# Side-chain swaps in a nanobody against a deazaflavin-dependent nitroreductase family protein

Target, from Actinomycetes: MPIPHFVTGFNKRYTNRALVHLAGRGPFVELEHVGRRTGAVYRVPLVALRHGERVTIALTYGPNVDWLKNLRAAGGGRMHLGTRLLQLGPPRRLPTADGLQRMPRVARPILPLTGTTDFIELDIRSEAPFAGW

Starting nanobody, numbered sequentially rather than by an antibody scheme: QVQLVETGGGLVQAGGSLRLSCAASGNISSIKVYGWFRQAPGKQRELVAAILDESIILYADSVKGRFTISRDNTKGSVYLQMNSLKPEDTAVYYCAAQDKRRKNNKYDYWGRGTQVTVSS

Computed backbone of the complex, before any changes:
């Protein structure tokens, strides 16, 4: 099945085939963020891991990506995770060791080998059943 | 179908304040994001502020700390409190909204605009 060009236009840095293989144990999520220059809503597929009232994201493309800049500018965003819609606060950087510790055990040695050393966490401000965006 | 109507524009001296209001009517439950835009003569329309919910709010750098956007979902109203106004804030201000059901990243609904003029 060919991947749509619009998905591939985001994809080469973003959906990272190595990350997909590493995340065979984590849930795929969709992050909604507001464009800091346009005010428009964008959505990006990511792998994120939830621990209690926090979400952790490994920055497989490094910290210089538009969706992260947009989250910072807007003070948060929304995430579709499983059957839930999460309201997220602003991202905070995590020390590399803390970020790795939150990853599945099989990903911990692999992420540094791919050059992934940056992690962020976001607080969950609220959540509700996901009934569509 | 959503209709947006701006009110509250006018003439004000530099350093003064204005409060713009936007009344939304129609199928307002379909609205995900409200935005305020402005267009000065001879310039492109620019984003001033956008609000997704009470905690996800964006401001243009030129207005941060002076303008505050808010929304009242029960009334279908959106507000822009503009303090410490400068002559460069002179523009037509537009209320706009994005429909959550549309796939594009565009603001689907636009008001007619309200003039704000800041004199020195």

All structures and outcomes here are computed predictions, and none has been checked by experiment.

## Trial 1: Asp53 to Thr and Ser55 to Thr

Problem: In the binder's CDR2, Asp53 grazes target Gln87, while Ser55 rests against target Arg125 and hydrogen-bonds to it. How would you describe the impact on binding of swapping both for Thr?

Solution: Strongly positive, the prediction says. Both threonines hydrogen-bond to target Gln87, and Thr53 also nestles against it. Threonine offers a hydroxyl and a methyl without a charge, which may suit this neutral polar partner, though neither swap can take sole credit. This design becomes the template, the best so far, on which further swaps are made.

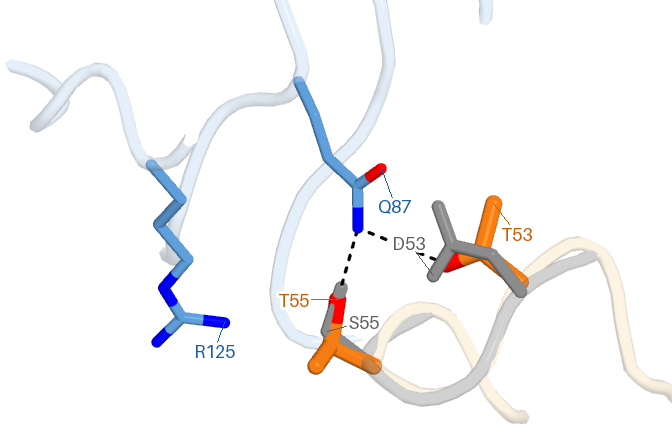
Asp53 to Thr and Ser55 to Thr near target Gln87 and Arg125, with old side chains gray, new ones orange and target residues blue. Each close-up shows one of several predicted models, with close polar atoms joined by dashes; the text goes by what most predictions agree on, which may be fewer bonds.

## Trial 2: Lys100 to Arg

Problem: Lys100, in the binder's CDR3, only brushes target Trp133. Is Lys100 to Arg something I'd regret ordering, binding-wise?

Solution: Not really; predicted binding is about the same. Arg100 lies against target Trp133 and hydrogen-bonds to its backbone. That residue ends the chain and may be too mobile to reward a closer grip. The template keeps Lys100.

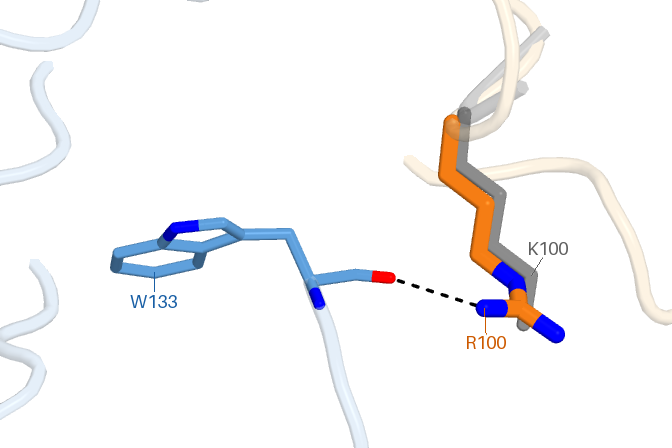
Lys100 to Arg beside target Trp133.

## Trial 3: Ile57 to Val

Problem: Ile57, in the binder's CDR2, forms a backbone-to-backbone hydrogen bond with target Ala74. Does Ile57 to Val do anything to binding at all?

Solution: Not really, it is predicted to be neutral. Val57 makes the same bond, probably because a similar branched side chain leaves the backbone undisturbed. Ile57 stays.

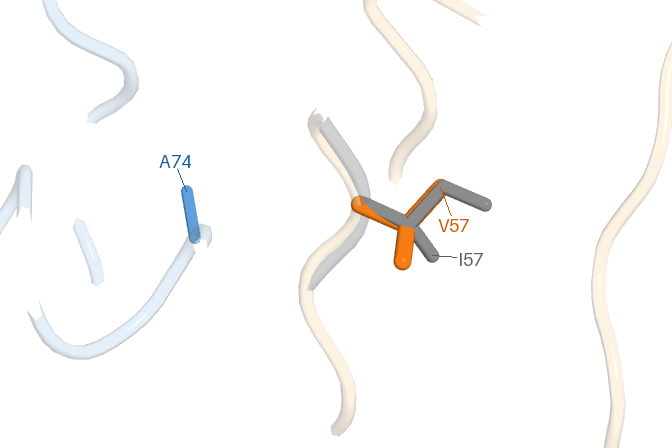
Ile57 to Val beside target Ala74.

## Trial 4: Leu58 to Val

Problem: Leu58, in the binder's CDR2, sits against target Arg36 and Ala73. Does the Val58 variant bind less well than the template?

Solution: No, it is predicted to bind better. Val58 touches target Val34, Arg36 and Ala74, and the binder's framework residue Leu47 gains contact with target Arg37 and Thr38. The shorter side chain may let the binder settle closer to this loop. Val58 joins the template.

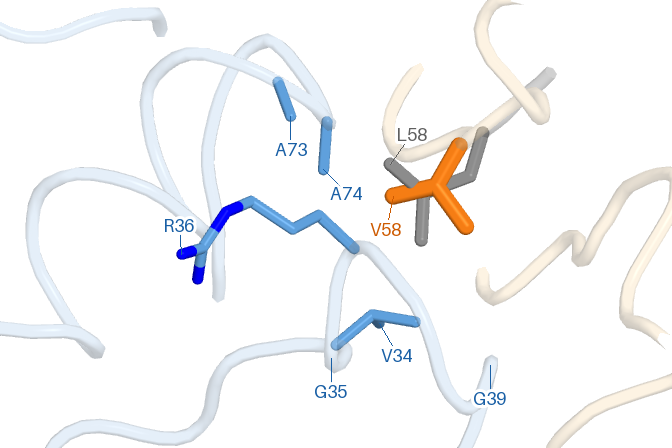
Leu58 to Val among target Val34, Gly35, Arg36, Gly39, Ala73 and Ala74.

## Trial 5: Leu52 to Tyr and Val58 to Ile

Problem: In the binder's CDR2, Leu52 leans on target Val34 and Arg78, and Val58 on target Val34, Arg36 and Ala74. Do Leu52 to Tyr and Val58 to Ile together weaken binding?

Solution: Yes, predicted binding falls sharply. Tyr52 adds hydrogen bonds to target Glu32 and Arg78, and Ile58 adds contact with target Ala73, so the contacts do not explain the loss. Two larger side chains may crowd target Val34, but their effects cannot be separated. Neither is kept.

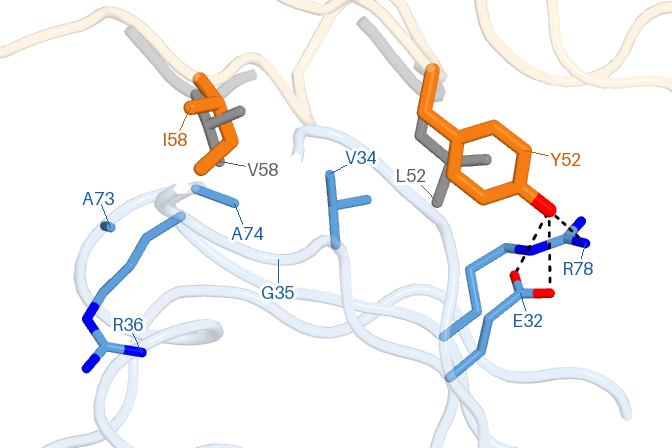
Leu52 to Tyr and Val58 to Ile with target Glu32, Val34, Arg36, Ala73, Ala74 and Arg78.

## Trial 6: Gln98 to Ile

Problem: Gln98, in the binder's CDR3, hydrogen-bonds to the backbone of target Gly39 and Val41 and touches target Ala40. Explain how Gln98 to Ile changes binding.

Solution: It boosts predicted binding. Ile98 gives up the hydrogen bonds but stays against target Ala40. Nearby, binder Asn105 shifts from target Tyr42 to Val41, while binder Lys32 and Val33 lose touch with Val41. A nonpolar side chain fitting against the alanine may be worth more than polar bonds that water could also supply. The template takes Ile98.

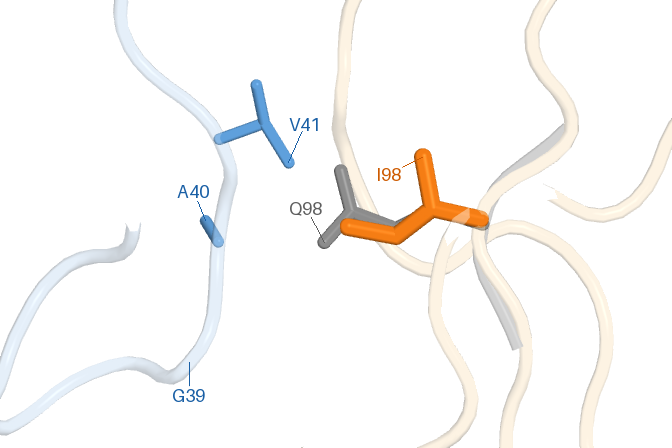
Gln98 to Ile beside target Gly39, Ala40 and Val41.

## Trial 7: Leu52 to Ser and Ile57 to Gln

Problem: Binder Leu52 covers target Val34 and Arg78, and binder Ile57 pairs its backbone with target Ala74. How would you describe the impact on binding of Leu52 to Ser with Ile57 to Gln?

Solution: Very negative, most likely. The model finds no reliable placement for the binder, so there are no new contacts to read. Losing leucine's nonpolar cover is a plausible cause, but Gln57 may contribute. Both swaps are dropped.

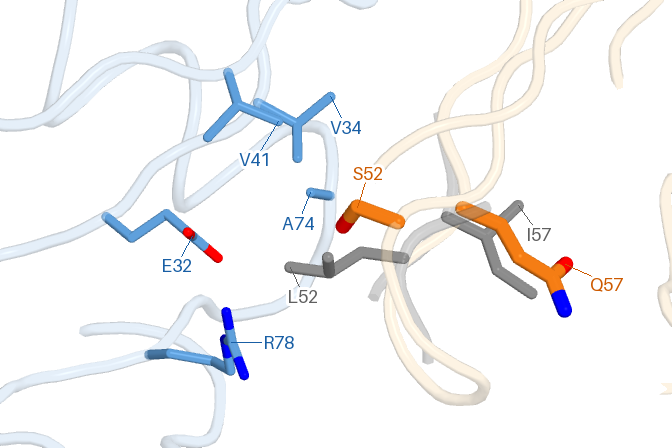
Leu52 to Ser and Ile57 to Gln with target Glu32, Val34, Val41, Ala74 and Arg78.

## Trial 8: Ile56 to Val and Ile57 to Leu

Problem: In the binder's CDR2, Ile56 lies over target Gly76 and Gly77, next to Ile57's backbone bond with target Ala74. Would I regret ordering Ile56 to Val with Ile57 to Leu?

Solution: Probably; predicted binding gets worse. The same contacts persist, leaving the cause unclear. Valine may cover the glycines less fully, or leucine may support the backbone's shape less well. The template keeps both isoleucines.

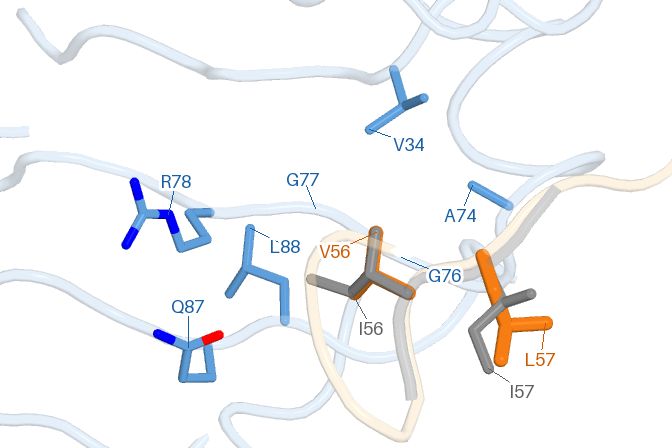
Ile56 to Val and Ile57 to Leu near target Val34, Ala74, Gly76, Gly77 and Arg78.

## Trial 9: Leu52 to Phe

Problem: Binder Leu52 rests on target Val34 and Arg78. Does Leu52 to Phe do anything to binding at all?

Solution: Yes, it is predicted to weaken it. Phe52 keeps both contacts and extends to target Glu32. Made alone, this swap suggests that being nonpolar is not enough: a rigid ring may fit poorly between the valine and its charged neighbors. Leu52 remains.

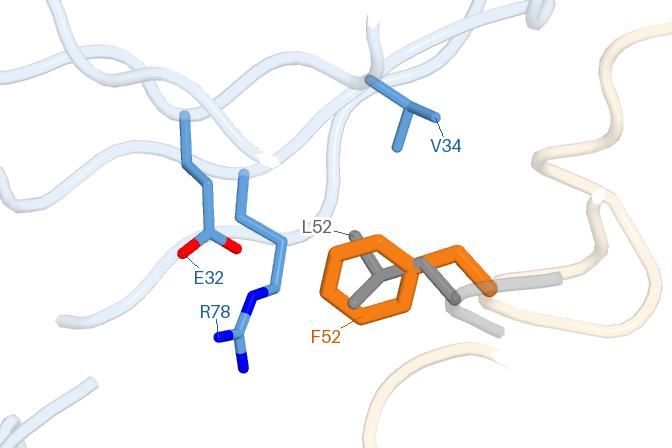
Leu52 to Phe beside target Glu32, Val34 and Arg78.

## Trial 10: Lys32 to Glu and Ile57 to Tyr

Problem: Lys32, in the binder's CDR1, forms a salt bridge with target Glu32 but lies near the positive target residues Arg43 and Arg78. Binder Ile57 holds target Ala74 through its backbone. With Lys32 to Glu and Ile57 to Tyr, does the variant bind less well than the template?

Solution: Yes, less well in the prediction. The binder's new glutamate forms salt bridges with both arginines and touches target Val41, but now faces the like charge of target Glu32. Tyr57 keeps the backbone bond, and binder Val58 gains contact with target Ala73. The charge reversal trades one repulsion for another, yet the tyrosine could equally be responsible. The template is unchanged.

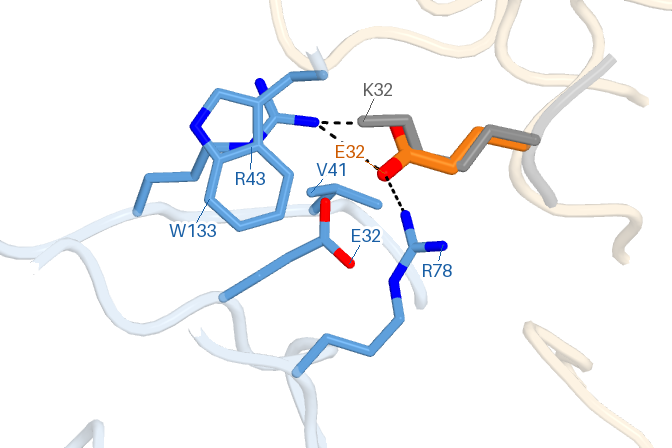
Binder Lys32 to Glu among target Glu32, Val41, Arg43, Arg78 and Trp133.

## Trial 11: Thr55 to Gln

Problem: In the current template's model, binder Thr55 hydrogen-bonds to target Arg125 rather than Gln87. Does Thr55 to Gln weaken binding?

Solution: No, predicted binding looks unaffected. Gln55 lies along target Arg125 without the hydrogen bond, suggesting that this bond is dispensable. Thr55 is retained.

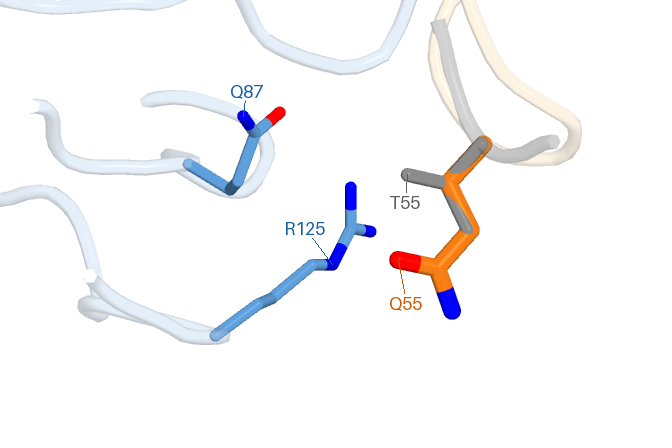
Thr55 to Gln near target Gln87 and Arg125.

## Trial 12: Val58 to Pro

Problem: Binder Val58 fits among target Val34, Arg36 and Ala74. Explain briefly how Val58 to Pro changes binding.

Solution: It severely erodes predicted binding, and no trustworthy arrangement of the complex emerges. Proline restricts the backbone and lacks an amide hydrogen, so it may distort the stretch where binder Ile57 meets target Ala74. Val58 stays.

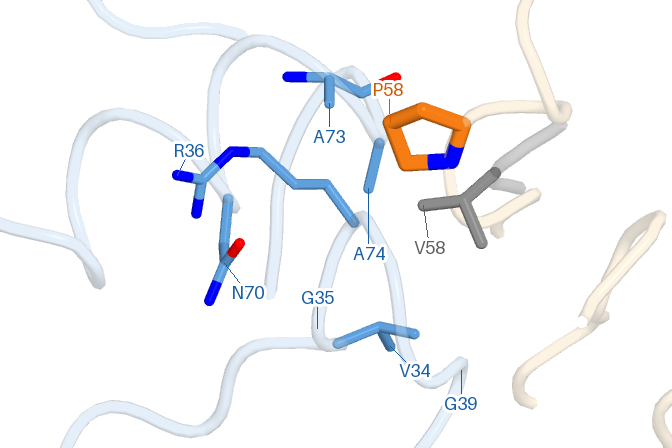
Val58 to Pro, laid onto the earlier design's pose, near target Val34, Arg36, Ala73 and Ala74.

## Trial 13: Asn105 to Leu

Problem: Asn105, in the binder's CDR3, touches target Val41 and shares a backbone-to-backbone hydrogen bond with it. How would you describe the impact of Asn105 to Leu on binding?

Solution: Negligible, most likely. Leu105 keeps both interactions and reaches target Arg43, while binder Lys32 regains contact with target Val41. The backbone bond, available to either residue, may matter more than the side chain. The template keeps Asn105.

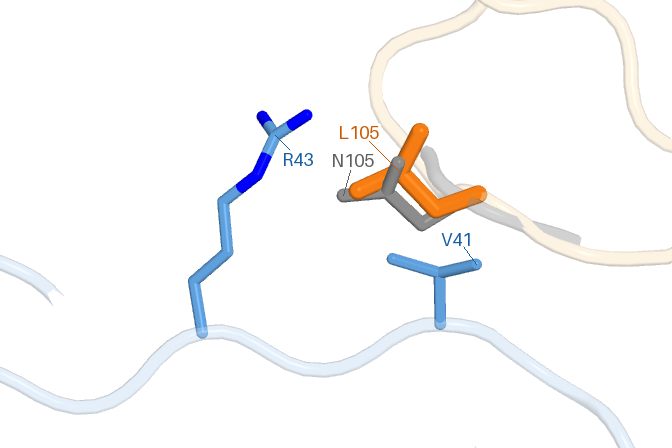
Asn105 to Leu beside target Val41 and Arg43.

## Trial 14: Ala50 to Ile and Ile98 to Leu

Problem: Ala50, in the binder's CDR2, scarcely reaches target Gly39, and binder Ile98 sits against target Ala40. Would I regret ordering Ala50 to Ile with Ile98 to Leu?

Solution: Probably; predicted binding gets much worse. Ile50 presses on target Val34 and Gly39, while binder Leu52 loses Val34. Leu98 only skims target Val41, and binder Asn105 now touches target Ala40. Bulk at 50 may displace Leu52, or leucine may be the wrong shape at 98. Neither swap is carried forward.

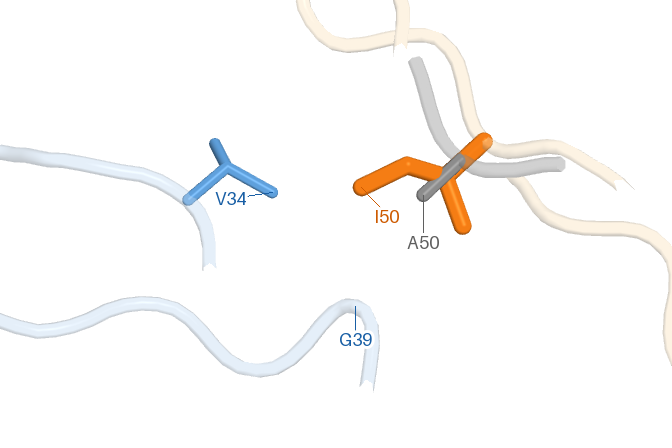
Ala50 to Ile beside target Val34 and Gly39.

## Trial 15: Leu52 to Trp and Tyr107 to Phe

Problem: Binder Leu52 contacts target Val34 and Arg78. Tyr107, in the binder's CDR3, lies against target Gly39 and hydrogen-bonds to its backbone. Do Leu52 to Trp and Tyr107 to Phe do anything to binding at all?

Solution: Yes, they are predicted to weaken it greatly, and the model cannot settle on a binding position. An oversized ring at 52 would fit the earlier Phe52 result, but removing Tyr107's hydroxyl may also cost something. Both swaps are set aside.

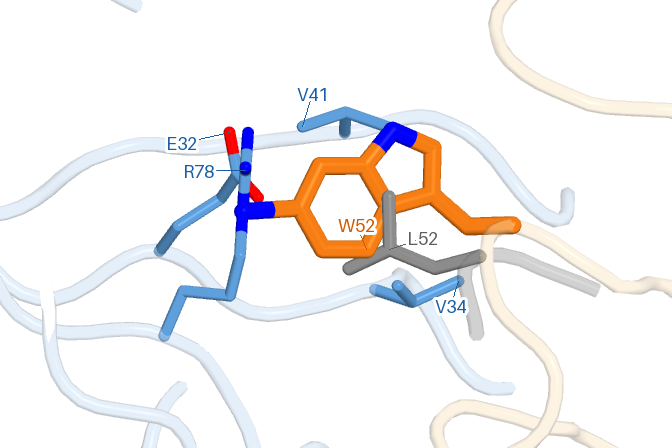
Leu52 to Trp with target Glu32, Val34, Val41 and Arg78.

## Trial 16: Thr53 to Tyr

Problem: In the current template, binder Thr53 makes only glancing contact with target Gln87. Does the Tyr53 variant bind less well than the template?

Solution: Yes, far less well in the prediction. Tyr53 lies against target Arg78 and hydrogen-bonds to the backbone of target Trp133, and binder Ile56 picks up target Val34. However, binder Leu52 loses target Arg78, and binder Ile57 loses its bond to target Ala74. The large ring seems to lever CDR2 out of place. Thr53 stays.

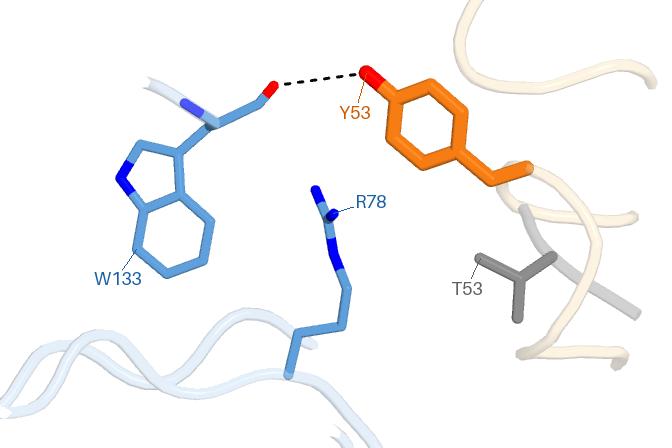
Thr53 to Tyr near target Arg78 and Trp133, with the old binder laid onto the new pose.

## Trial 17: Ile56 to Asp

Problem: Binder Ile56 lies across target Gly76 and Gly77. Does Ile56 to Asp weaken binding?

Solution: Yes, the predicted loss is large. Asp56 touches only target Gly77, and binder Ile57's bond to target Ala74 disappears. Glycines expose a flat stretch of backbone that probably suits a nonpolar cover better than a short, charged group. The template keeps Ile56.

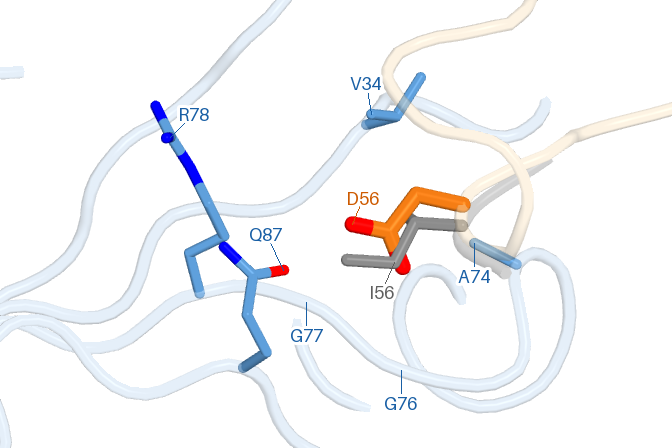
Ile56 to Asp near target Val34, Ala74, Gly76, Gly77, Arg78 and Gln87.

## The final design

The best design is the template from trial 6, carrying Asp53 to Thr, Ser55 to Thr, Leu58 to Val and Gln98 to Ile. Its interface is confidently modelled, and it is predicted to bind far better than the starting nanobody.

Final sequence: QVQLVETGGGLVQAGGSLRLSCAASGNISSIKVYGWFRQAPGKQRELVAAILTETIIVYADSVKGRFTISRDNTKGSVYLQMNSLKPEDTAVYYCAAIDKRRKNNKYDYWGRGTQVTVSS

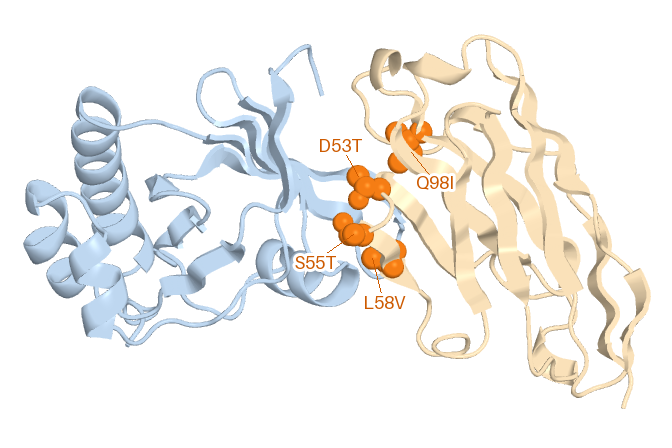
The whole final complex, with the target pale blue, the binder pale orange and side chains that differ from the start as orange spheres.

## What this target wants from a binder

The predictions favor a closely fitted CDR2 with modest nonpolar side chains: Leu52 on target Val34 and Arg78, Ile56 over target Gly76 and Gly77, and Val58 among target Val34, Arg36 and Ala74. Binder position 57 supplies a backbone bond to target Ala74, with Ile or Val serving equally. Threonines at binder 53 and 55 are favored as a pair, although 55 also accepts Gln.

In CDR3, they favor Ile98 against target Ala40, with room for Lys or Arg at 100 and Asn or Leu at 105. Binder Tyr107 and Leu47 contact the target loop around Gly39, and binder Lys32 pairs with target Glu32, but no trial isolates their contributions.

The predictions argue against aromatic rings at binder 52 or 53, Asp at 56 and Pro at 58. Enlarging binder Ala50 is suspect, though tried only in a pair. Extra contacts or hydrogen bonds alone do not reliably raise predicted binding, and a well-fitted side chain that preserves CDR2's position appears to count for more.